# Nanobody mutations against a Bacillota helix-turn-helix transcriptional regulator

Target sequence: MIKNIAVPPGATIREQLENRGIPQKEFALRMGMSEKHISSLIGGYVKLDHNTALKLETVLGILAEFWDRFEYLYREQLKYQGESEGK

Starting nanobody, numbered sequentially along its chain: EVQLQASGGGLVQAGGSLRLSCAASGSINRIISAAWYRQSPGKERELVAKSTFEGINYADSVKGRFTISNDAAKNTVDLQMNSLKPEDTAVYYCNAEVFYLSGTRGVEENVWGQGTQVTVSS

The predicted pose of the binder on its target:
Amino acid sequence: MIKNIAVPPGATIREQLENRGIPQKEFALRMGMSEKHISSLIGGYVKLDHNTALKLETVLGILAEFWDRFEYLYREQLKYQGESEGK
Amino acid sequence: EVQLQASGGGLVQAGGSLRLSCAASGSINRIISAAWYRQSPGKERELVAKSTFEGINYADSVKGRFTISNDAAKNTVDLQMNSLKPEDTAVYYCNAEVFYLSGTRGVEENVWGQGTQVTVSS
């Protein structure tokens, strides 16, 4: 069994902020969220719901459907890894 | 544009071992599945090993001898081939189903690597 570390959509958020030179504090303001919430989202600790996907599209220009699909794949991987390996 | 590169093929004596590696070039947000296929002269390409988040499947002819794994240090998907037989002689291809950001949208596609020749002499 190949054990892959599940990569959350937040990894792409972090990469976009770094590439664009946007500080996380400024990004939080544009998203209408606290810095703590943004940090949790980037780390994969909170679900990336559809409303968040729409905000990401507005702020980053990346379509909501990308975020929705990536979140789905991430959560599916976590589900199966938890069921089959106890983690 | 994602591309796969397979390497590690060569000539080896029967009973020997060989390790193939599959590396991706380009940015990938998620590898959905990874697989190794092989093709012998005059035969169709056949599945050797496939890994998904649900588990690993091996062709019956290689079970117990071949192991698919990832190499975190090299960031590759590898195929360890032990107890090689002349029947394992083939061109080996890696394949991955990938999800990645292209511009503003997500793309899902199957990508194939170039073949790497494995020749097992008796």
């Amino acid at each position: 069994m190949i054990k892959n570390i599940a990569v959350p959509p937040g990894a792409t958020i972090r990469e976009q902020l770094e590439n664009r030179g946007i500080p996380q504090k400024e990004f939080a303001l544009r998203m209408g969220m606290s810095e703590k919430h943004i940090s949790s989202l980037i780390g994969g600790y909170v679900k990336l719901d559809h409303n968040t996907a729409l905000k990401l599209e507005t702020v980053l220009g990346i379509l909501a459907e990308f975020w929705d699909r990536f979140e789905y794949l991430y959560r599916e991987q976590l589900k199966y890894q938890g069921e089959s390996e106890g983690k | 544009e994602v591309q796969l590169q397979a390497s590690g093929g060569g000539l080896v004596q029967a009973g020997g071992s060989l390790r193939l590696s599959c590396a991706a070039s380009g940015s990938i947000n998620r590898i959905i599945s990874a697989a190794w296929y092989r093709q012998s002269p005059g035969k169709e390409r056949e599945l050797v090993a496939k890994s998904t988040f649900e588990g690993i499947n091996y062709a019956d002819s290689v079970k117990g001898r071949f192991t698919i794994s990832n190499d975190a240090a090299k960031n590759t998907v590898d195929l360890q081939m032990n107890s090689l037989k002349p029947e394992d002689t083939a061109v080996y291809y890696c394949n991955a189903e990938v999800f990645y950001l292209s511009g503003t949208r997500g793309v899902e596609e199957n990508v194939w690597g170039q073949g790497t020749q494995v020749t097992v002499s008796s």

Every structure here was computed, and every binding outcome was inferred from those models rather than measured.

## CDR3 and the target surface around Phe66

The predicted binding outcome for p.Phe99Leu/p.Glu108Thr in trial 1, with the starting nanobody as the parent sequence, was a large loss. In CDR3, Phe99 had rested against the target's Phe66, Arg69, Phe70 and Leu73, while Glu108 formed a salt bridge with that same arginine. The mutations removed an aromatic ring and a negative charge together. The variant could not be placed reliably on the target, and neither change could be blamed individually.

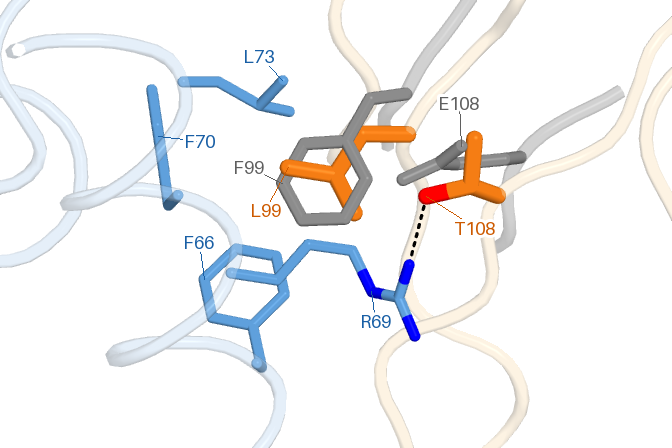
The p.Phe99Leu/p.Glu108Thr sites, with old side chains in gray, new ones in orange, and target Phe66, Arg69, Phe70 and Leu73 in blue. The close-ups each come from a single predicted structure, whose polar contacts are dashed; the description keeps to bonds found in a majority of the models.

Taken alone, the p.Gly103Ser variant of trial 2 was predicted to bind about as tightly as the parent sequence. Glycine and serine both merely grazed the target's Ile62, so the added hydroxyl apparently found little to do at this CDR3 position.

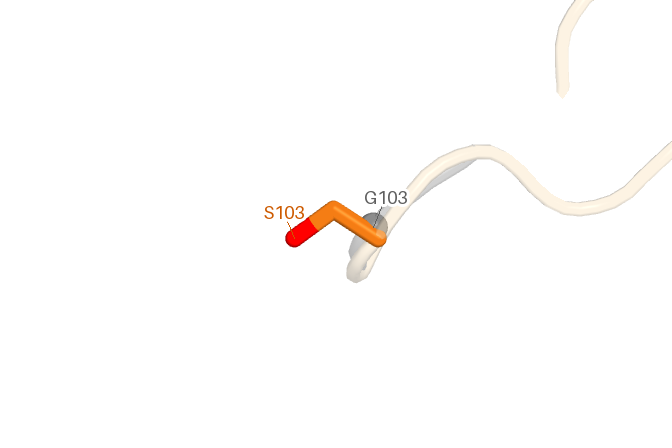
The p.Gly103Ser site, with no target residue near enough to be drawn.

In trial 3, p.Gly106Tyr was likely a wash for predicted binding. Where glycine had only brushed the target's Phe66, tyrosine lay against Glu65, Phe66 and Arg69, and the binder's Arg105 gained a salt bridge to target Glu65. However, binder Thr104 lost its packing against target Gly61. The enlarged contact brought no net benefit, and the parent sequence was kept.

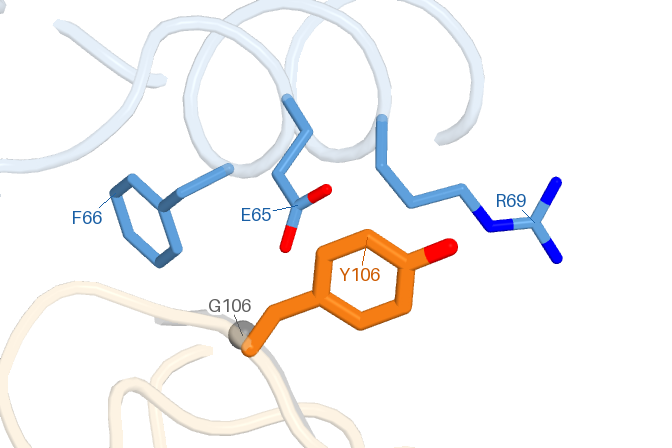
The p.Gly106Tyr site with target Glu65, Phe66 and Arg69.

## CDR2 and the target's Tyr80

Trial 4 evaluated p.Phe53Pro, and the resulting nanobody was a tighter predicted binder than the parent sequence. Both residues at this CDR2 position packed against the target's Tyr80, but the binder shifted, and its Arg30 gained a hydrogen bond to the backbone of target Leu73. Proline restricts backbone motion, so the benefit may have come from how the loop was seated. This variant became the parent sequence.

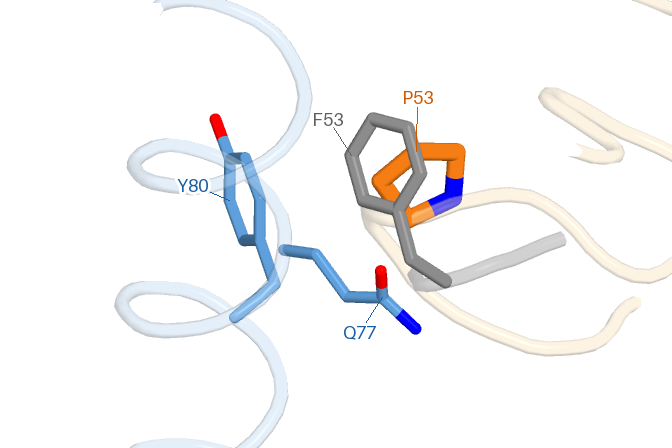
The p.Phe53Pro site with target Gln77 and Tyr80.

## CDR3 and CDR1 near the target's Ile62 and Phe70

Here is what p.Leu101Phe did in trial 5: it lowered predicted affinity sharply. Leu101, in CDR3, had fitted against the target's Ile62 and Phe66, whereas the phenylalanine variant had no dependable binding pose. Both side chains are hydrophobic, which suggested that the larger, flat ring was the wrong shape for this spot.

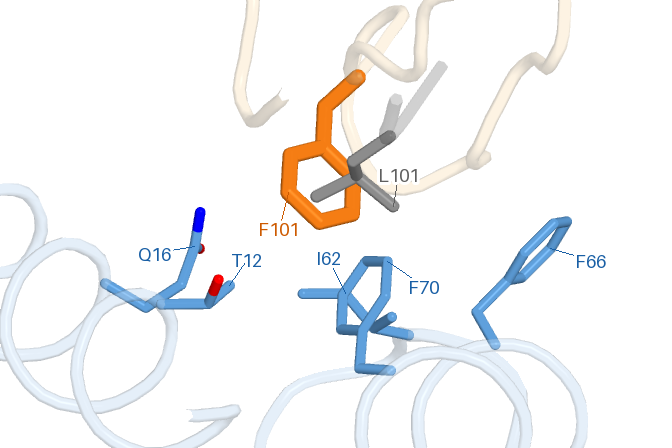
The p.Leu101Phe site with target Thr12, Gln16, Ile62, Phe66 and Phe70.

For p.Asn29Tyr/p.Leu101Phe in trial 6, the computed outcome relative to the parent sequence was a large loss. Asn29, in CDR1, had hydrogen-bonded to the target's Thr12 and touched Phe66 and Phe70. Again no reliable pose emerged. Because Phe101 had been enough to do this by itself, the trial said little about tyrosine at 29.

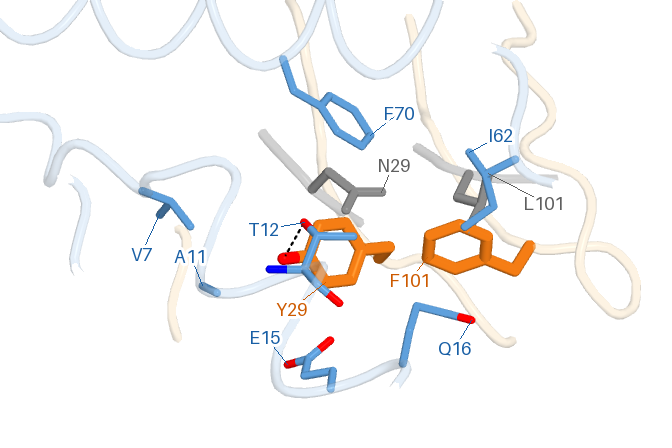
The p.Asn29Tyr/p.Leu101Phe sites with target residues including Thr12, Gln16, Ile62 and Phe70.

The p.Arg105Leu/p.Gly106Met variant of trial 7 was expected to bind far less tightly than the parent sequence. Arg105 had leaned on the target's Leu63, but leucine held no lasting contact, although Met106 reached target Glu65 and Phe66. The pose moved, and despite some new packing, binder Asn29, Arg30 and Pro53 lost packing against target Phe70, Gln77 and Tyr80, respectively. Two CDR3 changes thus seemed to disturb the other loops as well.

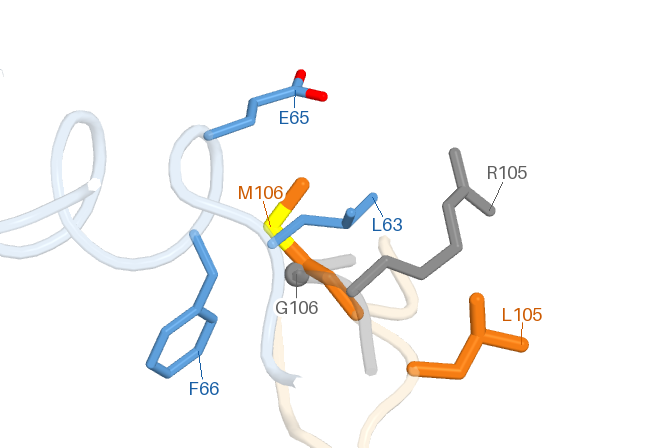
The p.Arg105Leu/p.Gly106Met sites with target Leu63, Glu65 and Phe66.

## CDR1 and its neighbors along the target helix

In trial 8, p.Arg30Ile/p.Thr104Asn was likely an improvement in predicted binding. Arg30 had packed against and hydrogen-bonded to the target's Leu73 and Gln77; isoleucine instead met Phe70 and Leu73, a plausible hydrophobic match. Asn104 kept the backbone hydrogen bond to target Leu63 but gave up packing on Gly61. Binder Ile28 picked up target Ala11 and Glu15, while Asn29 let go of target Thr12, Phe66 and Phe70. The credit could not be divided, and both mutations entered the parent sequence.

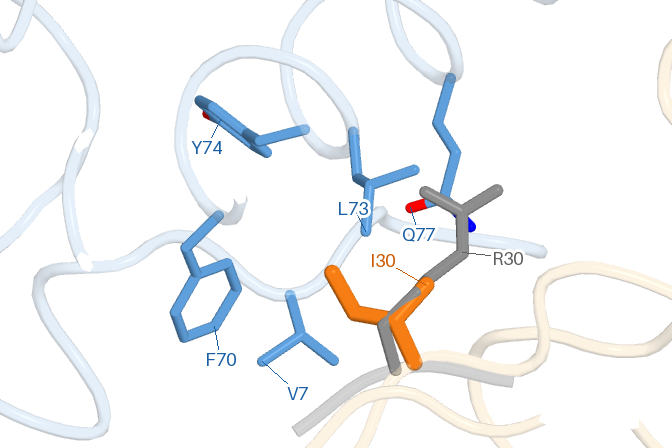
The p.Arg30Ile site with target Val7, Phe70, Leu73, Tyr74 and Gln77.

Trial 9 tested p.Asn29Leu, giving a nanobody modelled to bind about as tightly as the parent sequence. Asn29 had by then only skimmed the target's Val7. Leucine packed against Val7, Phe66 and Phe70 and made a backbone hydrogen bond to Val7. In the shifted pose, binder Ile30 and Ile31 also gained contacts, but Ile28 lost its own, so the changes may have offset one another.

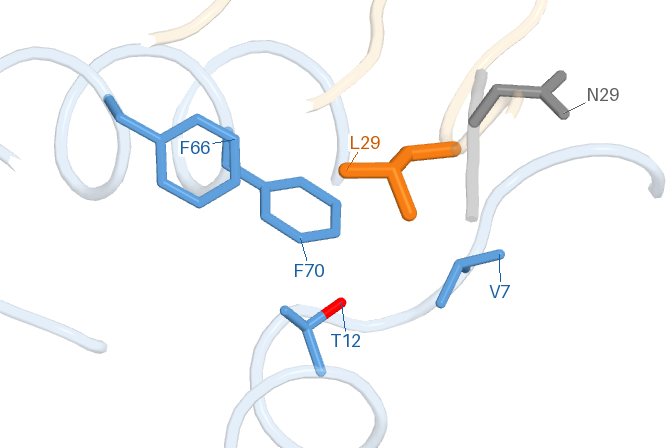
The p.Asn29Leu site with target Val7, Thr12, Phe66 and Phe70.

As for p.Asn29Leu/p.Pro53Trp/p.Arg105Tyr in trial 10, it left predicted affinity about unchanged. Pro53 no longer had a steady partner in the parent sequence, whereas tryptophan spanned the target's Leu73, Glu76, Gln77 and Tyr80. Leu29 met target Phe66 and Phe70, and Tyr105 took over arginine's contact with target Leu63. The pose shifted, adding hydrogen bonds from binder Ser51 and Glu54 but costing the Ile28 contacts. The contacts did not explain why this broader interface fared no better.

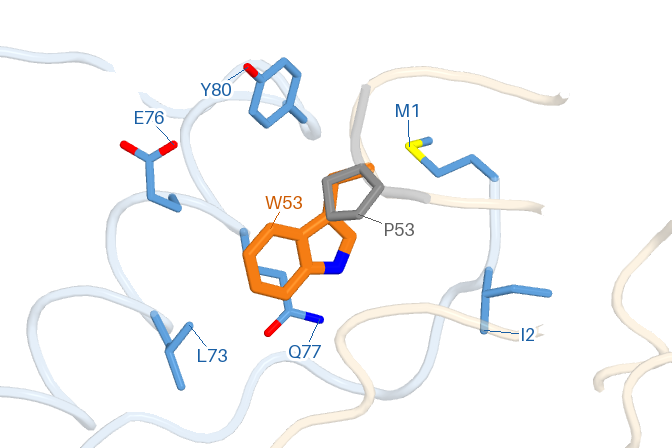
The p.Pro53Trp site with target Met1, Ile2, Leu73, Glu76, Gln77 and Tyr80, with the old binder laid onto the new pose.

## The target's Phe66, Phe70 and Leu73 patch

Set against the parent sequence, the predicted outcome for p.Ile30Thr/p.Tyr100Ile/p.Leu101Phe in trial 11 was a large loss. The smaller, polar Thr30 kept the target's Leu73 but lost Phe70, and Ile100 lacked even tyrosine's faint contact with target Phe66. Phe101 reached target Gln16 as well as Ile62 and Phe66, in a displaced pose. Given trial 5, Phe101 was a likely contributor, though the other mutations may also have hurt.

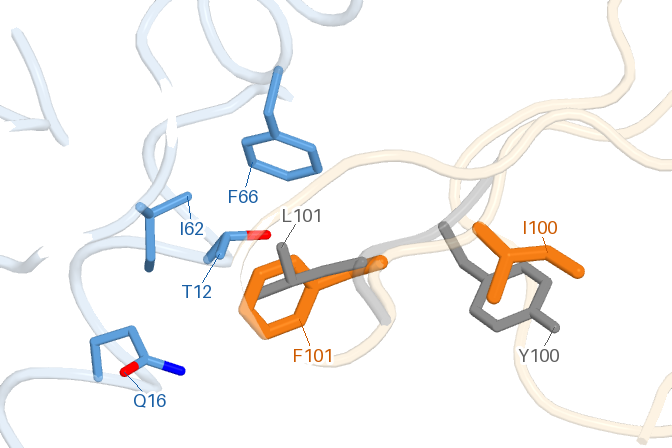
The p.Tyr100Ile/p.Leu101Phe sites with target Thr12, Gln16, Ile62 and Phe66.

The p.Ile30Ala/p.Ser102Arg/p.Asn104Gly variant of trial 12 was predicted to bind less tightly than the parent sequence. Alanine touched the target's Leu73 but fell short of Phe70. Neither serine nor arginine at 102 engaged the target steadily, and Gly104 preserved the backbone bond to target Leu63. As the pose shifted, binder Asn29 recovered its original contacts and Ile28 lost its own. Reduced hydrophobic coverage at 30 was a plausible cause, but was not isolated.

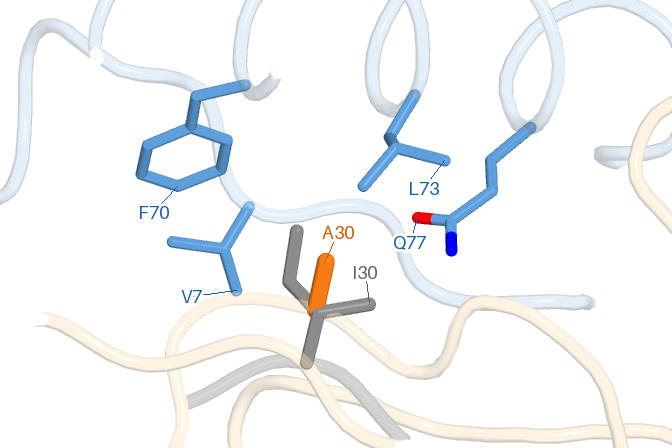
The p.Ile30Ala site with target Val7, Phe70, Leu73 and Gln77.

In trial 13, p.Phe99Ile was likely a major setback for predicted binding. Isoleucine retained the target's Phe66 and Arg69 but lost Phe70 and Leu73. The binder moved, gaining contacts through Asn29 and Ser51 and losing those of Ile28. A side chain branched close to the backbone apparently could not cover the patch as phenylalanine had.

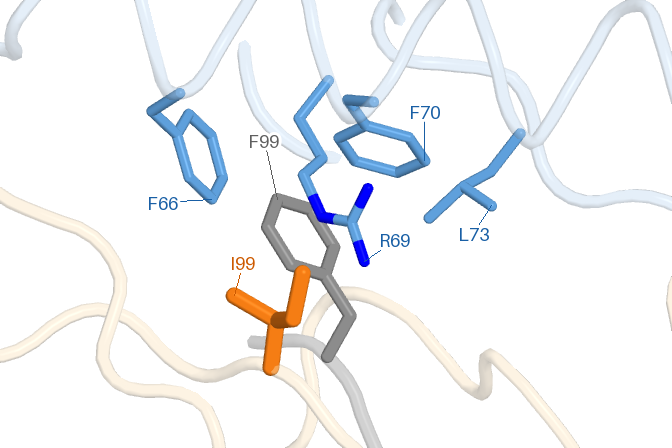
The p.Phe99Ile site with target Phe66, Arg69, Phe70 and Leu73.

## The target's Leu63 and N-terminus

Trial 14 examined p.Arg105Lys, which produced as tight a predicted binder as the parent sequence, or nearly so. Lysine packed against the target's Leu63 just as arginine had, probably because both offer a long hydrocarbon stem. Arginine was retained.

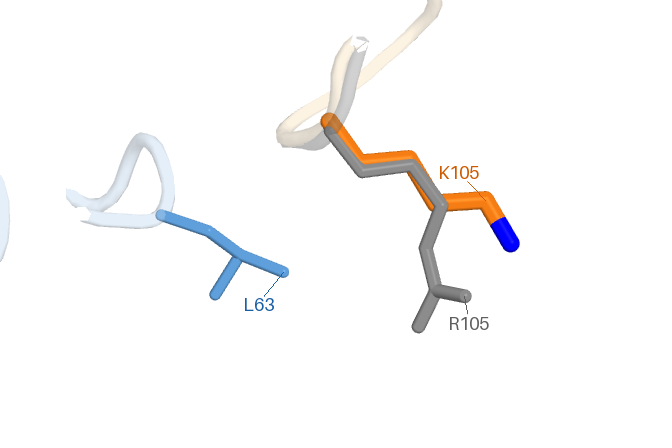
The p.Arg105Lys site with target Leu63.

Here is what p.Ala34Met/p.Pro53Trp/p.Arg105Tyr did in trial 15: it raised predicted affinity. Met34, in CDR1, lightly touched the target's Ile2, where alanine had made no steady contact. Trp53 replaced the disengaged proline and bridged target Ile2 to Leu73, Glu76, Gln77 and Tyr80, while Tyr105 kept target Leu63. The shifted pose restored binder Asn29's original contacts at the expense of Ile28's.

Trial 10 had also carried Trp53 and Tyr105, so the difference lay in having Met34, keeping Asn29, or both. All three mutations joined the parent sequence.

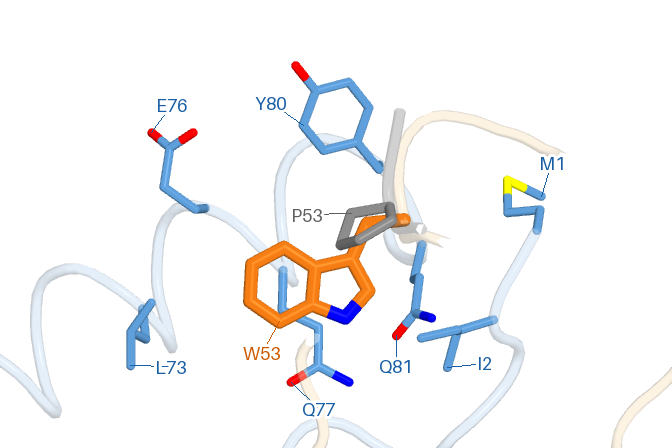
The p.Pro53Trp site with target Met1, Ile2, Leu73, Glu76, Gln77, Tyr80 and Gln81, with the old binder laid onto the new pose.

The computed binding outcome for p.Ile31Glu/p.Phe99Leu/p.Asn104Tyr in trial 16, compared with the parent sequence, was a wash. Glu31 lost isoleucine's light contacts with the target's Ile2 and Asn4, and binder Ser51, Thr52 and Trp53 also released Ile2. Tyr104 kept the backbone bond to target Leu63 and added packing on Gly61 and Ile62.

Leu99 preserved all of phenylalanine's target partners, unlike Ile99, perhaps because leucine branches farther from the backbone. This cast suspicion on p.Glu108Thr in trial 1, although the surrounding sequences differed. The parent sequence was kept.

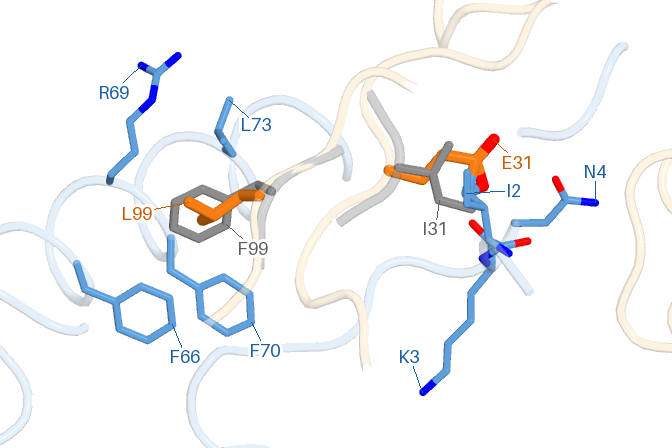
The p.Ile31Glu/p.Phe99Leu sites with target Ile2, Lys3, Asn4, Phe66, Arg69, Phe70 and Leu73.

## The whole interface

The best design came from trial 15 and carried p.Arg30Ile/p.Ala34Met/p.Phe53Trp/p.Thr104Asn/p.Arg105Tyr relative to the start. It was predicted to bind far better than the starting nanobody, with a confidently modelled interface.

Final sequence: EVQLQASGGGLVQAGGSLRLSCAASGSINIIISMAWYRQSPGKERELVAKSTWEGINYADSVKGRFTISNDAAKNTVDLQMNSLKPEDTAVYYCNAEVFYLSGNYGVEENVWGQGTQVTVSS

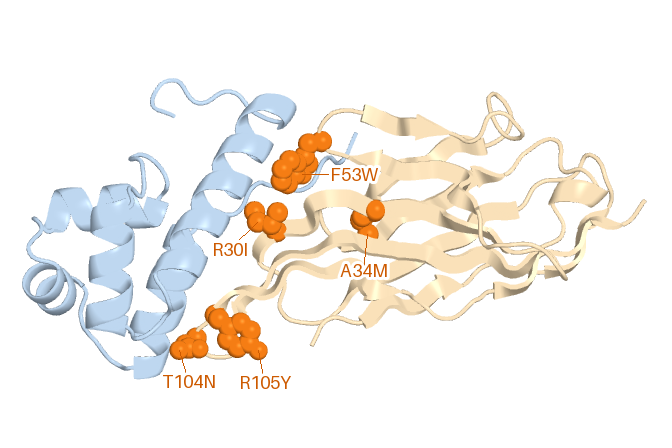
The whole final complex, with the target in pale blue, the binder in pale orange, and side chains that differ from the start as orange spheres.

The predictions favored hydrophobic coverage of the target's Phe66, Phe70 and Leu73, supplied by binder Phe99, Ile30 and Ile32, with Leu101 fitting against target Ile62 and Phe66. Leucine at 99 was tolerated in one combination. Farther along the helix, the best model used a broad tryptophan at 53 to reach both target Tyr80 and Ile2.

Polar contacts framed this core. Binder Glu108 paired with target Arg69, Asn29 bonded to target Thr12, and Glu54 to target Tyr80, while Ser51, Thr52 and framework Asn70 held the target's N-terminal loop. Position 104 bonded to target Leu63 through its backbone and accepted varied side chains, and arginine, lysine or tyrosine at 105 could each cover that leucine.

The predictions argued most clearly against phenylalanine at 101 and isoleucine at 99. On the weaker evidence of combined mutations, they also disfavored small residues at 30, leucine at 105 with methionine at 106, and removal of the charge at 108. Extra contacts alone did not ensure a predicted gain, so the models favored additions that left the hydrophobic core covered.